The target is an S23 ribosomal protein from Prevotellaceae: MNSMKAPIFSFEKLKVWQKARSFHREVFRLTTSFPYEQNYALIPQIRRAALSVPSNISEGAGRLGSKEFVHFISIAYGSLMETMNQLILADDMGYVPEEMMVKLRLDVAEIARMLTALKKKVECGANKGDLMDF

The starting binder is a nanobody: EVQLVESGGGLVQPGRSLTLSCAASGFISERFIMGWYRQAPGKQRELVAAIRSKAKVYADSVKGRFTISRDNAKNSIYLQMNSLRPEDTALYYCARLDPEGIYDFRDYWGQGTQVTVSS

The two are predicted to dock like this:
Amino acid sequence: MNSMKAPIFSFEKLKVWQKARSFHREVFRLTTSFPYEQNYALIPQIRRAALSVPSNISEGAGRLGSKEFVHFISIAYGSLMETMNQLILADDMGYVPEEMMVKLRLDVAEIARMLTALKKKVECGANKGDLMDF
Amino acid sequence: EVQLVESGGGLVQPGRSLTLSCAASGFISERFIMGWYRQAPGKQRELVAAIRSKAKVYADSVKGRFTISRDNAKNSIYLQMNSLRPEDTALYYCARLDPEGIYDFRDYWGQGTQVTVSS
Repeated sequence: MNSMKAPIFSFEKLKVWQKARSFHREVFRLTTSFPYEQNYALIPQIRRAALSVPSNISEGAGRLGSKEFVHFISIAYGSLMETMNQLILADDMGYVPEEMMVKLRLDVAEIARMLTALKKKVECGANKGDLMDF
Repeated sequence: EVQLVESGGGLVQPGRSLTLSCAASGFISERFIMGWYRQAPGKQRELVAAIRSKAKVYADSVKGRFTISRDNAKNSIYLQMNSLRPEDTALYYCARLDPEGIYDFRDYWGQGTQVTVSS
């Protein structure tokens, strides 16, 4: 039985992008519960950083050259670290439930490993079709 | 050195239950994240459940069916798996994860125990 879908852009097939998309959604939901006074401080900063992770993966995947793809993977990695830093700071303020912090740390560690693996594969000249398991 | 030894895997029919055990030799304080991961043939290893202190996390696919627990006196963690389905078939790994760098930023993994759910 075939699963029929609308056409999917190549970046949508990357497992690391799918994971980053889910991570962004969880961060967005989490920050909705932050105190009102953070609406103009921590909330927009965390949301921007979390959004940048899947955004840079997709932008890199749309570039024709391997070096450009690697560059955007590196930017995505940096955005991931920025998000983790801001989550740690939010946790220090008591804004993050303990179970959510455990989940977020594991998600960040997994995405970081996936980005590192993808970067290595692209540096070795892999075709985009060969990247779908990343 | 930390060694993790999984046990309790096997062949079971759909709808049945299994309990996986992970005995640790070495330091596994409540500050580490202890976890169960699984890898089915042709798929990437995925998180099943994790525990740190009292905080427990589950993959969406196993919520309500699986329960992680820790017994500090036995230096062990457990995974109770209820209402097993064929898609739960995988090699299950126990892990001690140190993403906060409490000691060394190193992850330690067991060799895995096979769970096969089949009629």

The site lies on the target's helices. Its main stretch runs from Glu98 to Arg113, where the nonpolar Val102, Leu106 and Ala109 sit among charged residues such as Lys103, Arg105 and Glu110. Lys15, Gln18, Lys19 and Tyr77 join the site from elsewhere in the chain.

Nothing here is measured in a lab: the structures and the effect of every replacement are computed predictions. Residues are numbered sequentially along each chain, without an antibody numbering scheme. Each variant is built on the current lead and compared with it, beginning with the starting nanobody, whose position on the target is uncertain.

## Variant 1: K56N

Under K56N, predicted affinity for the target goes down. This CDR2 replacement trades a long, positively charged lysine for a short, neutral amide. Neither version is placed reliably on the target, so the loss cannot be traced to a contact. Lys56 stays.

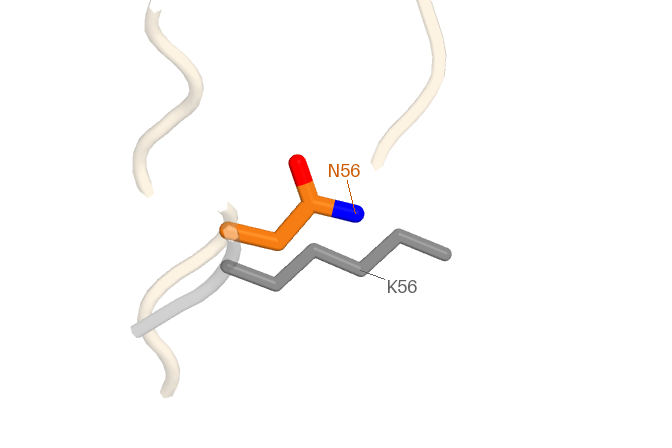
K56N, with the old side chain in gray and the new one in orange; target residues are blue in these close-ups, though none is near enough to appear here. Only one of the repeated predictions is pictured each time, with dashes for its possible hydrogen bonds; the discussion ignores those that don't recur across predictions.

## Variant 2: P99D

With P99D in place, the binder is expected to hold the target about equally well. Aspartate frees the CDR3 backbone from proline's ring and adds a negative charge, but the binding arrangement remains unresolved. The current lead keeps Pro99.

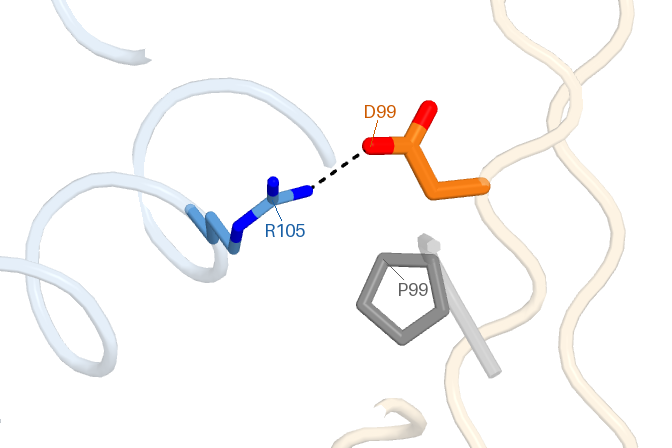
P99D in the binder, shown with the target's Arg105.

## Variant 3: V57E

Our modelling suggests that V57E hinders recognition of the target. A small, nonpolar side chain in CDR2 becomes a longer, acidic one. Charge may be unwelcome here, although there is no dependable complex in which to check that idea. The replacement is dropped.

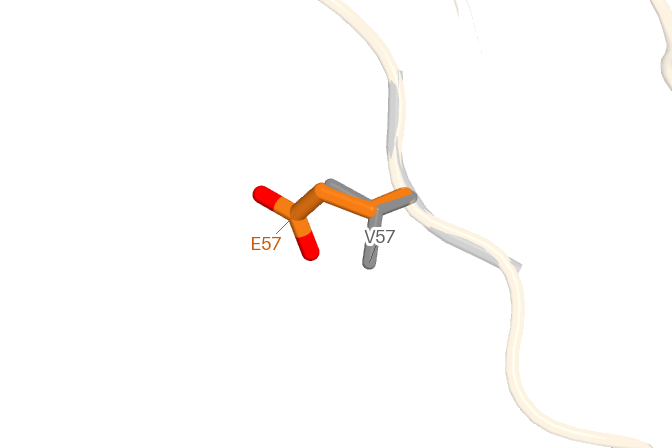
V57E, with the old binder laid onto the new pose and no target residue close enough to draw.

## Variant 4: R52Y

With R52Y in place, the target is predicted to be engaged less well than by the current lead. Tyrosine keeps this CDR2 position large, but substitutes a rigid ring for arginine's flexible chain and charge. With both placements uncertain, we cannot tell which difference matters. Arg52 is retained.

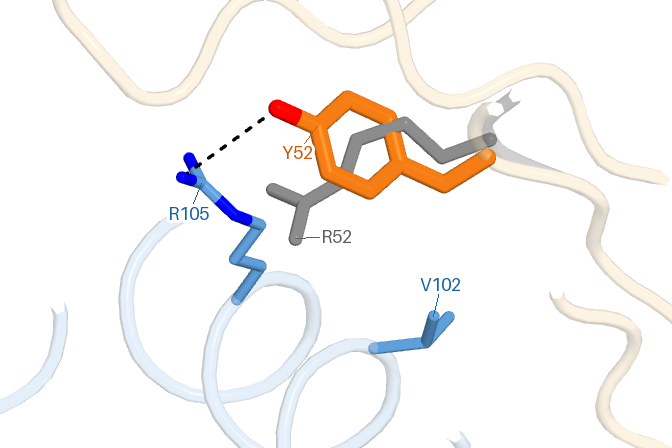
R52Y beside the target's Val102 and Arg105, with the old binder laid onto the new pose.

## Variant 5: R52G

Under R52G, computed affinity falls. Glycine removes the side chain altogether and loosens the CDR2 backbone. There are still no trustworthy contacts to compare, but losses with both a large ring and no side chain suggest that arginine offers something beyond bulk. It stays in the current lead.

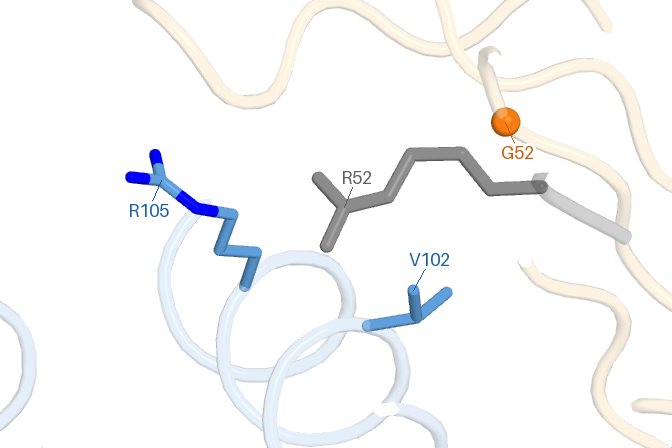
R52G, shown with Val102 and Arg105 of the target.

## Variant 6: A50G

With A50G, the prediction is that the nanobody binds the target less well. Only a methyl group is removed from CDR2, yet that can leave a packing gap or make the backbone more mobile. Either is conjecture while the complex is so poorly defined. Ala50 is kept.

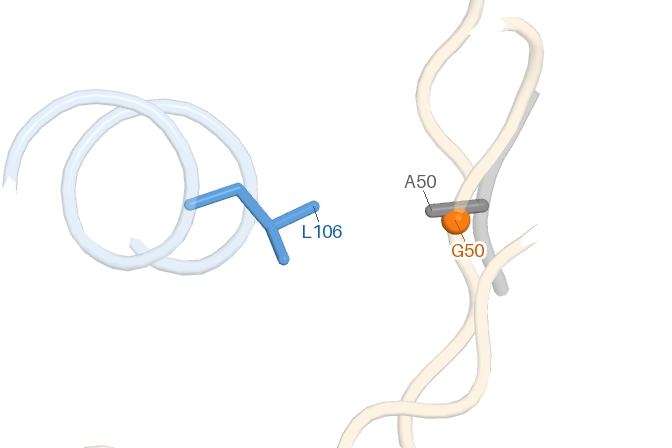
A50G, shown with the target's Leu106.

## Variant 7: A55Y

The modelling suggests that A55Y impairs recognition of the target. A bulky aromatic side chain replaces a very small one in CDR2. There may be too little room for it, though neither version docks convincingly enough to show a clash. Alanine remains.

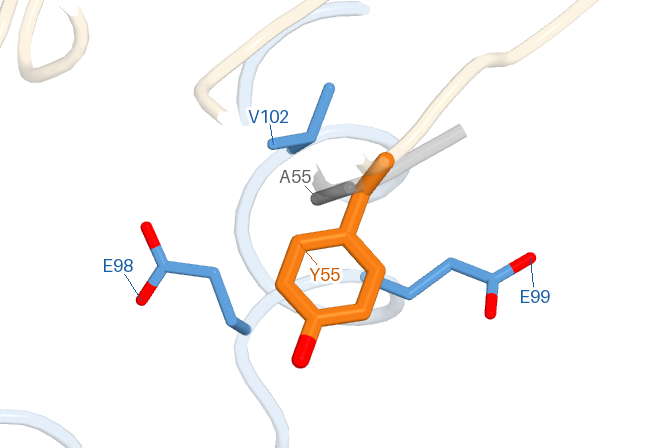
A55Y, shown with the target's Glu98, Glu99 and Val102.

## Variant 8: K56P

With K56P in place, modelled engagement of the target is weaker than with the current lead. Proline removes a charge and restricts the CDR2 backbone, and again no reliable contacts explain the result. Since asparagine also loses ground here, lysine's charge or length may be useful. Lys56 stays.

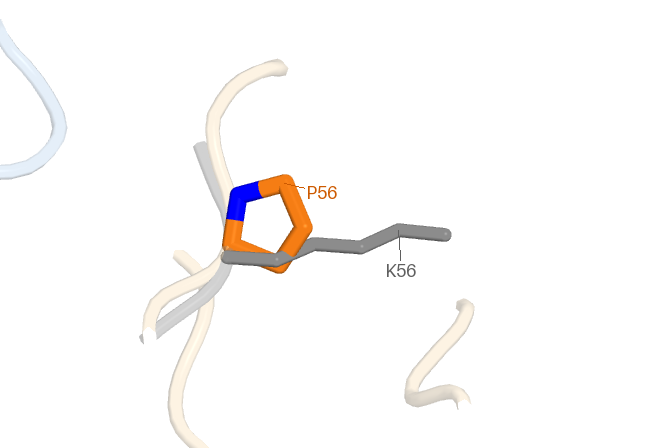
K56P, with no target residue near enough to be shown.

## Variant 9: V57Y

Under V57Y, predicted affinity goes up. The binder now takes a well-defined position, with Tyr57 of CDR2 resting against the target's Lys103. Lysine has a long hydrocarbon stem beneath its charged tip, and an aromatic ring plausibly covers that stem better than a short valine or an acidic glutamate can. This variant becomes the current lead.

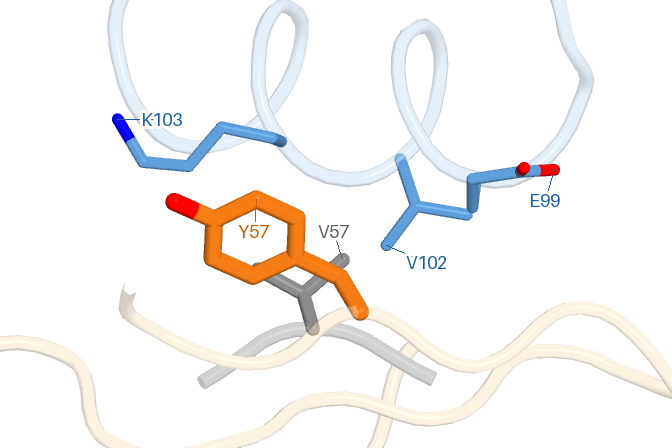
V57Y, shown with the target's Glu99, Val102 and Lys103.

## Variant 10: I33W and R52F

With I33W and R52F together, the nanobody is expected to bind far more weakly. In the current lead, Ile33 of CDR1 lies against the target's Val102 and Leu106, a natural nonpolar match, while Arg52 of CDR2 sits near the target's similarly charged Arg105. With the two aromatic replacements, the binder no longer has a clear position.

Tryptophan may overfill the space that suits isoleucine, and the earlier replacements at 52 hint that arginine is useful despite the nearby positive charge. The blame cannot be divided between the two replacements, and neither is kept.

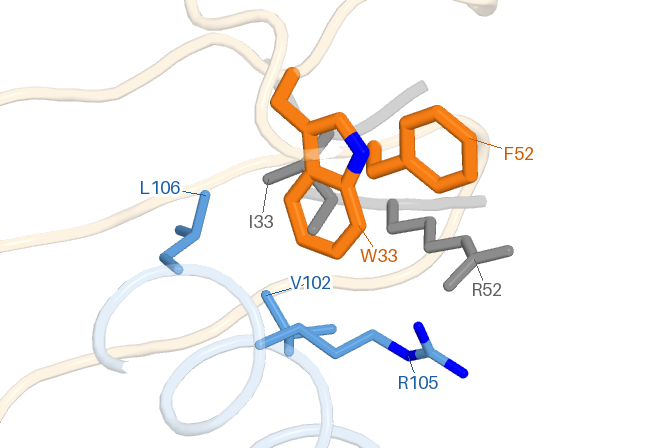
I33W and R52F, shown with the target's Val102, Arg105 and Leu106.

## Variant 11: Y57F

Our modelling suggests that Y57F hinders recognition. Tyr57 leans on the target's Lys103, whereas with phenylalanine the whole placement becomes uncertain. The two side chains differ only by a hydroxyl group, so a ring alone appears insufficient. A polar tip may suit these charged surroundings, although no specific hydrogen bond accounts for the difference. Tyr57 stays.

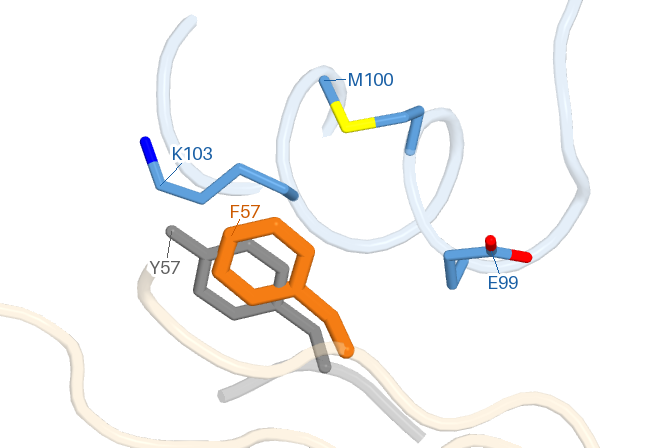
Y57F, shown with the target's Glu99, Met100 and Lys103.

## Variant 12: L97I

With L97I in place, the target is predicted to be engaged better than by the current lead. Both isomers at this CDR3 position touch the target's Leu106, and the differences appear elsewhere. The binder's Tyr57 gains contact with the target's Val102, and its Phe105 with Arg113, while its Glu100 loses contact with Arg105.

Moving the side chain's branch closer to the backbone may subtly change how the loops sit on the helix. L97I joins V57Y in the current lead.

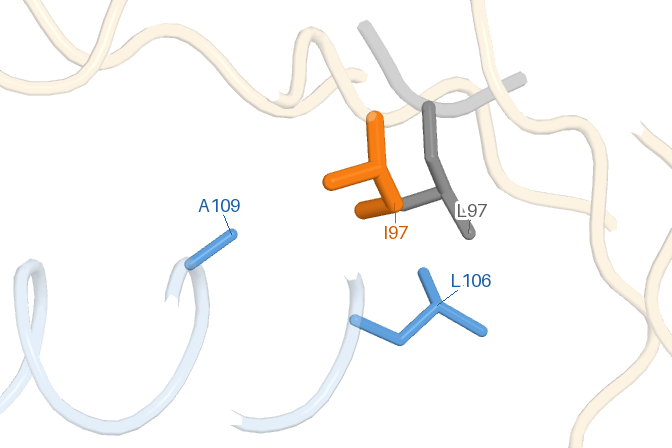
L97I, shown with the target's Leu106 and Ala109.

## Variant 13: F32I and D107L

Under F32I and D107L, computed affinity rises. Position 32 in CDR1 makes no consistent contact with the target before or after. In CDR3, Asp107 forms a salt bridge with the target's Arg113; Leu107 gives that up but lies against both Arg113 and Glu110. The binder also shifts, so that its framework Gln44 meets the target's Lys15 and Lys19 and hydrogen bonds to the Lys15 backbone, while Tyr57 parts from the target's Val102.

Leucine may suit the hydrocarbon stems of its charged neighbours while avoiding an acid near Glu110. Still, F32I could contribute through loop shape, so the credit belongs to the pair. Both are carried forward.

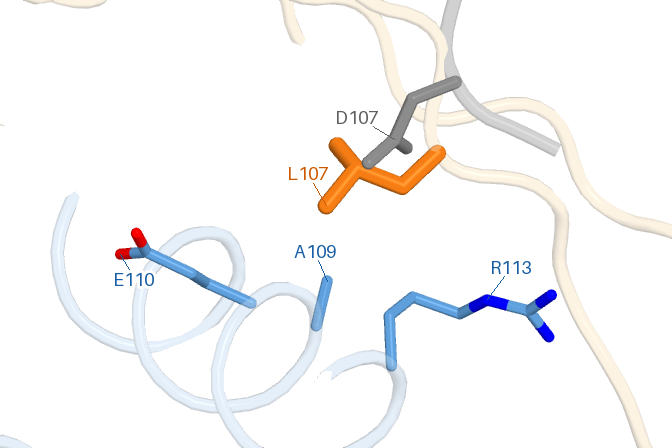
D107L, shown with the target's Ala109, Glu110 and Arg113.

## Variant 14: I51W

With I51W, the nanobody is expected to bind about as well as before. Isoleucine and tryptophan alike only graze the target's Val102, which suggests that the extra bulk in CDR2 lies mostly outside the interface. The binder's Gln44 loses its packing against the target's Lys15 at no evident cost. The current lead keeps Ile51.

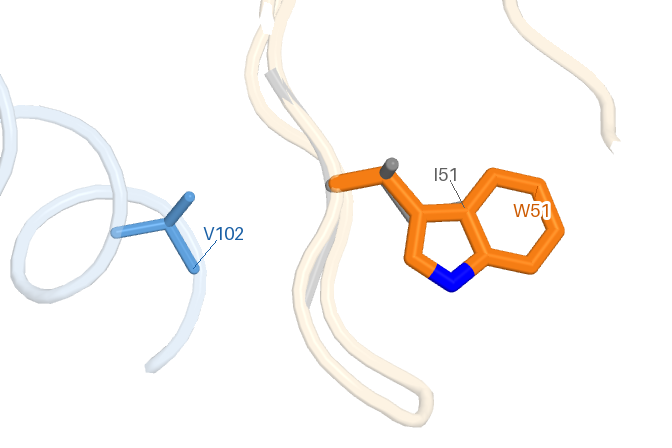
I51W, shown with the target's Val102.

## Variant 15: I97L

The modelling suggests that I97L enhances recognition of the target. Ile97 contacts the target's Leu106 and Ala109, and leucine keeps both while also reaching Arg105. The binder's Ile33 gains contact with the target's Val102 as well.

This undoes the replacement favored in variant 12, but in a different setting: F32I and D107L have since arrived and the binder has shifted. The better-fitting isomer apparently depends on its surroundings. Leu97 returns to the current lead.

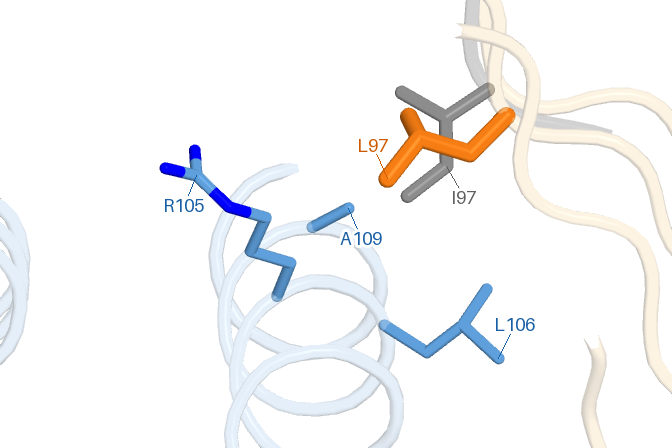
I97L, shown with the target's Arg105, Leu106 and Ala109.

## Variant 16: K56T and R106E

With K56T and R106E in place, predicted engagement is poorer than with the current lead. Either residue at CDR2 position 56 just brushes the target's Glu99, and neither residue at CDR3 position 106 holds a lasting contact. Elsewhere, the binder's Phe105 trades the target's Arg113 for Met81, and its Pro99 picks up Arg105.

Both replacements make the binder less positive, and CDR3 appears to adjust. Either effect could matter, but the direct contacts do not explain the loss or single out one replacement. Both are dropped.

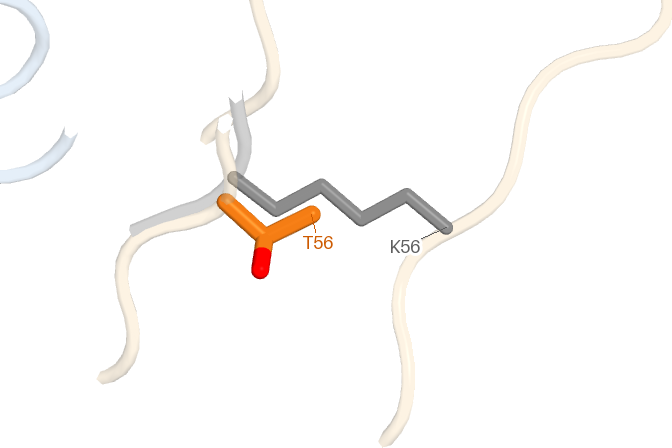
K56T, with no target residue close enough to draw.

## The resulting design

The best design overall is variant 15, which carries F32I, V57Y and D107L and is predicted to bind far better than the start, with a confidently modelled interface.

Its sequence is: EVQLVESGGGLVQPGRSLTLSCAASGFISERIIMGWYRQAPGKQRELVAAIRSKAKYYADSVKGRFTISRDNAKNSIYLQMNSLRPEDTALYYCARLDPEGIYDFRLYWGQGTQVTVSS

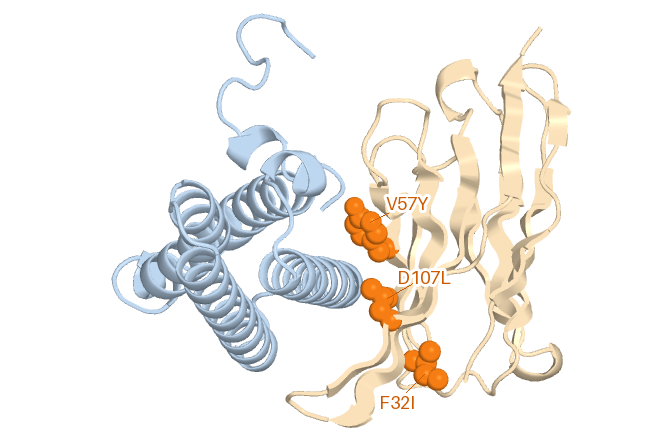
The whole final complex, with the target in pale blue, the binder in pale orange and the side chains that differ from the start as orange spheres.

## What this target wants

The predictions favor nonpolar side chains along the target's Val102, Leu106 and Ala109. The binder's Ile33, Leu47 and Leu97 cover that strip between them, and its Phe105 and Leu107 extend the packing to the target's Arg113. Position 97 takes leucine or isoleucine depending on context, and the support for leucine at 107 comes only in combination with F32I.

Around that strip, the predictions favor side chains with some polarity. Tyrosine at binder position 57 is the clearest case, lying against the target's Glu99, Met100 and Lys103. The framework takes part too, though no variant tests it: Gln44 hydrogen bonds to the target's Gln18, Arg45 forms a salt bridge with the target's Glu110, and Trp109 rests against that same glutamate.

In CDR2, the predictions favor keeping alanine at 50 and 55, arginine at 52 and lysine at 56, although much of that evidence comes from uncertain complexes. They argue against glutamate or phenylalanine at 57, against large aromatics at 33 and 52 together, and against removing the binder's positive charges at 56 and 106 together.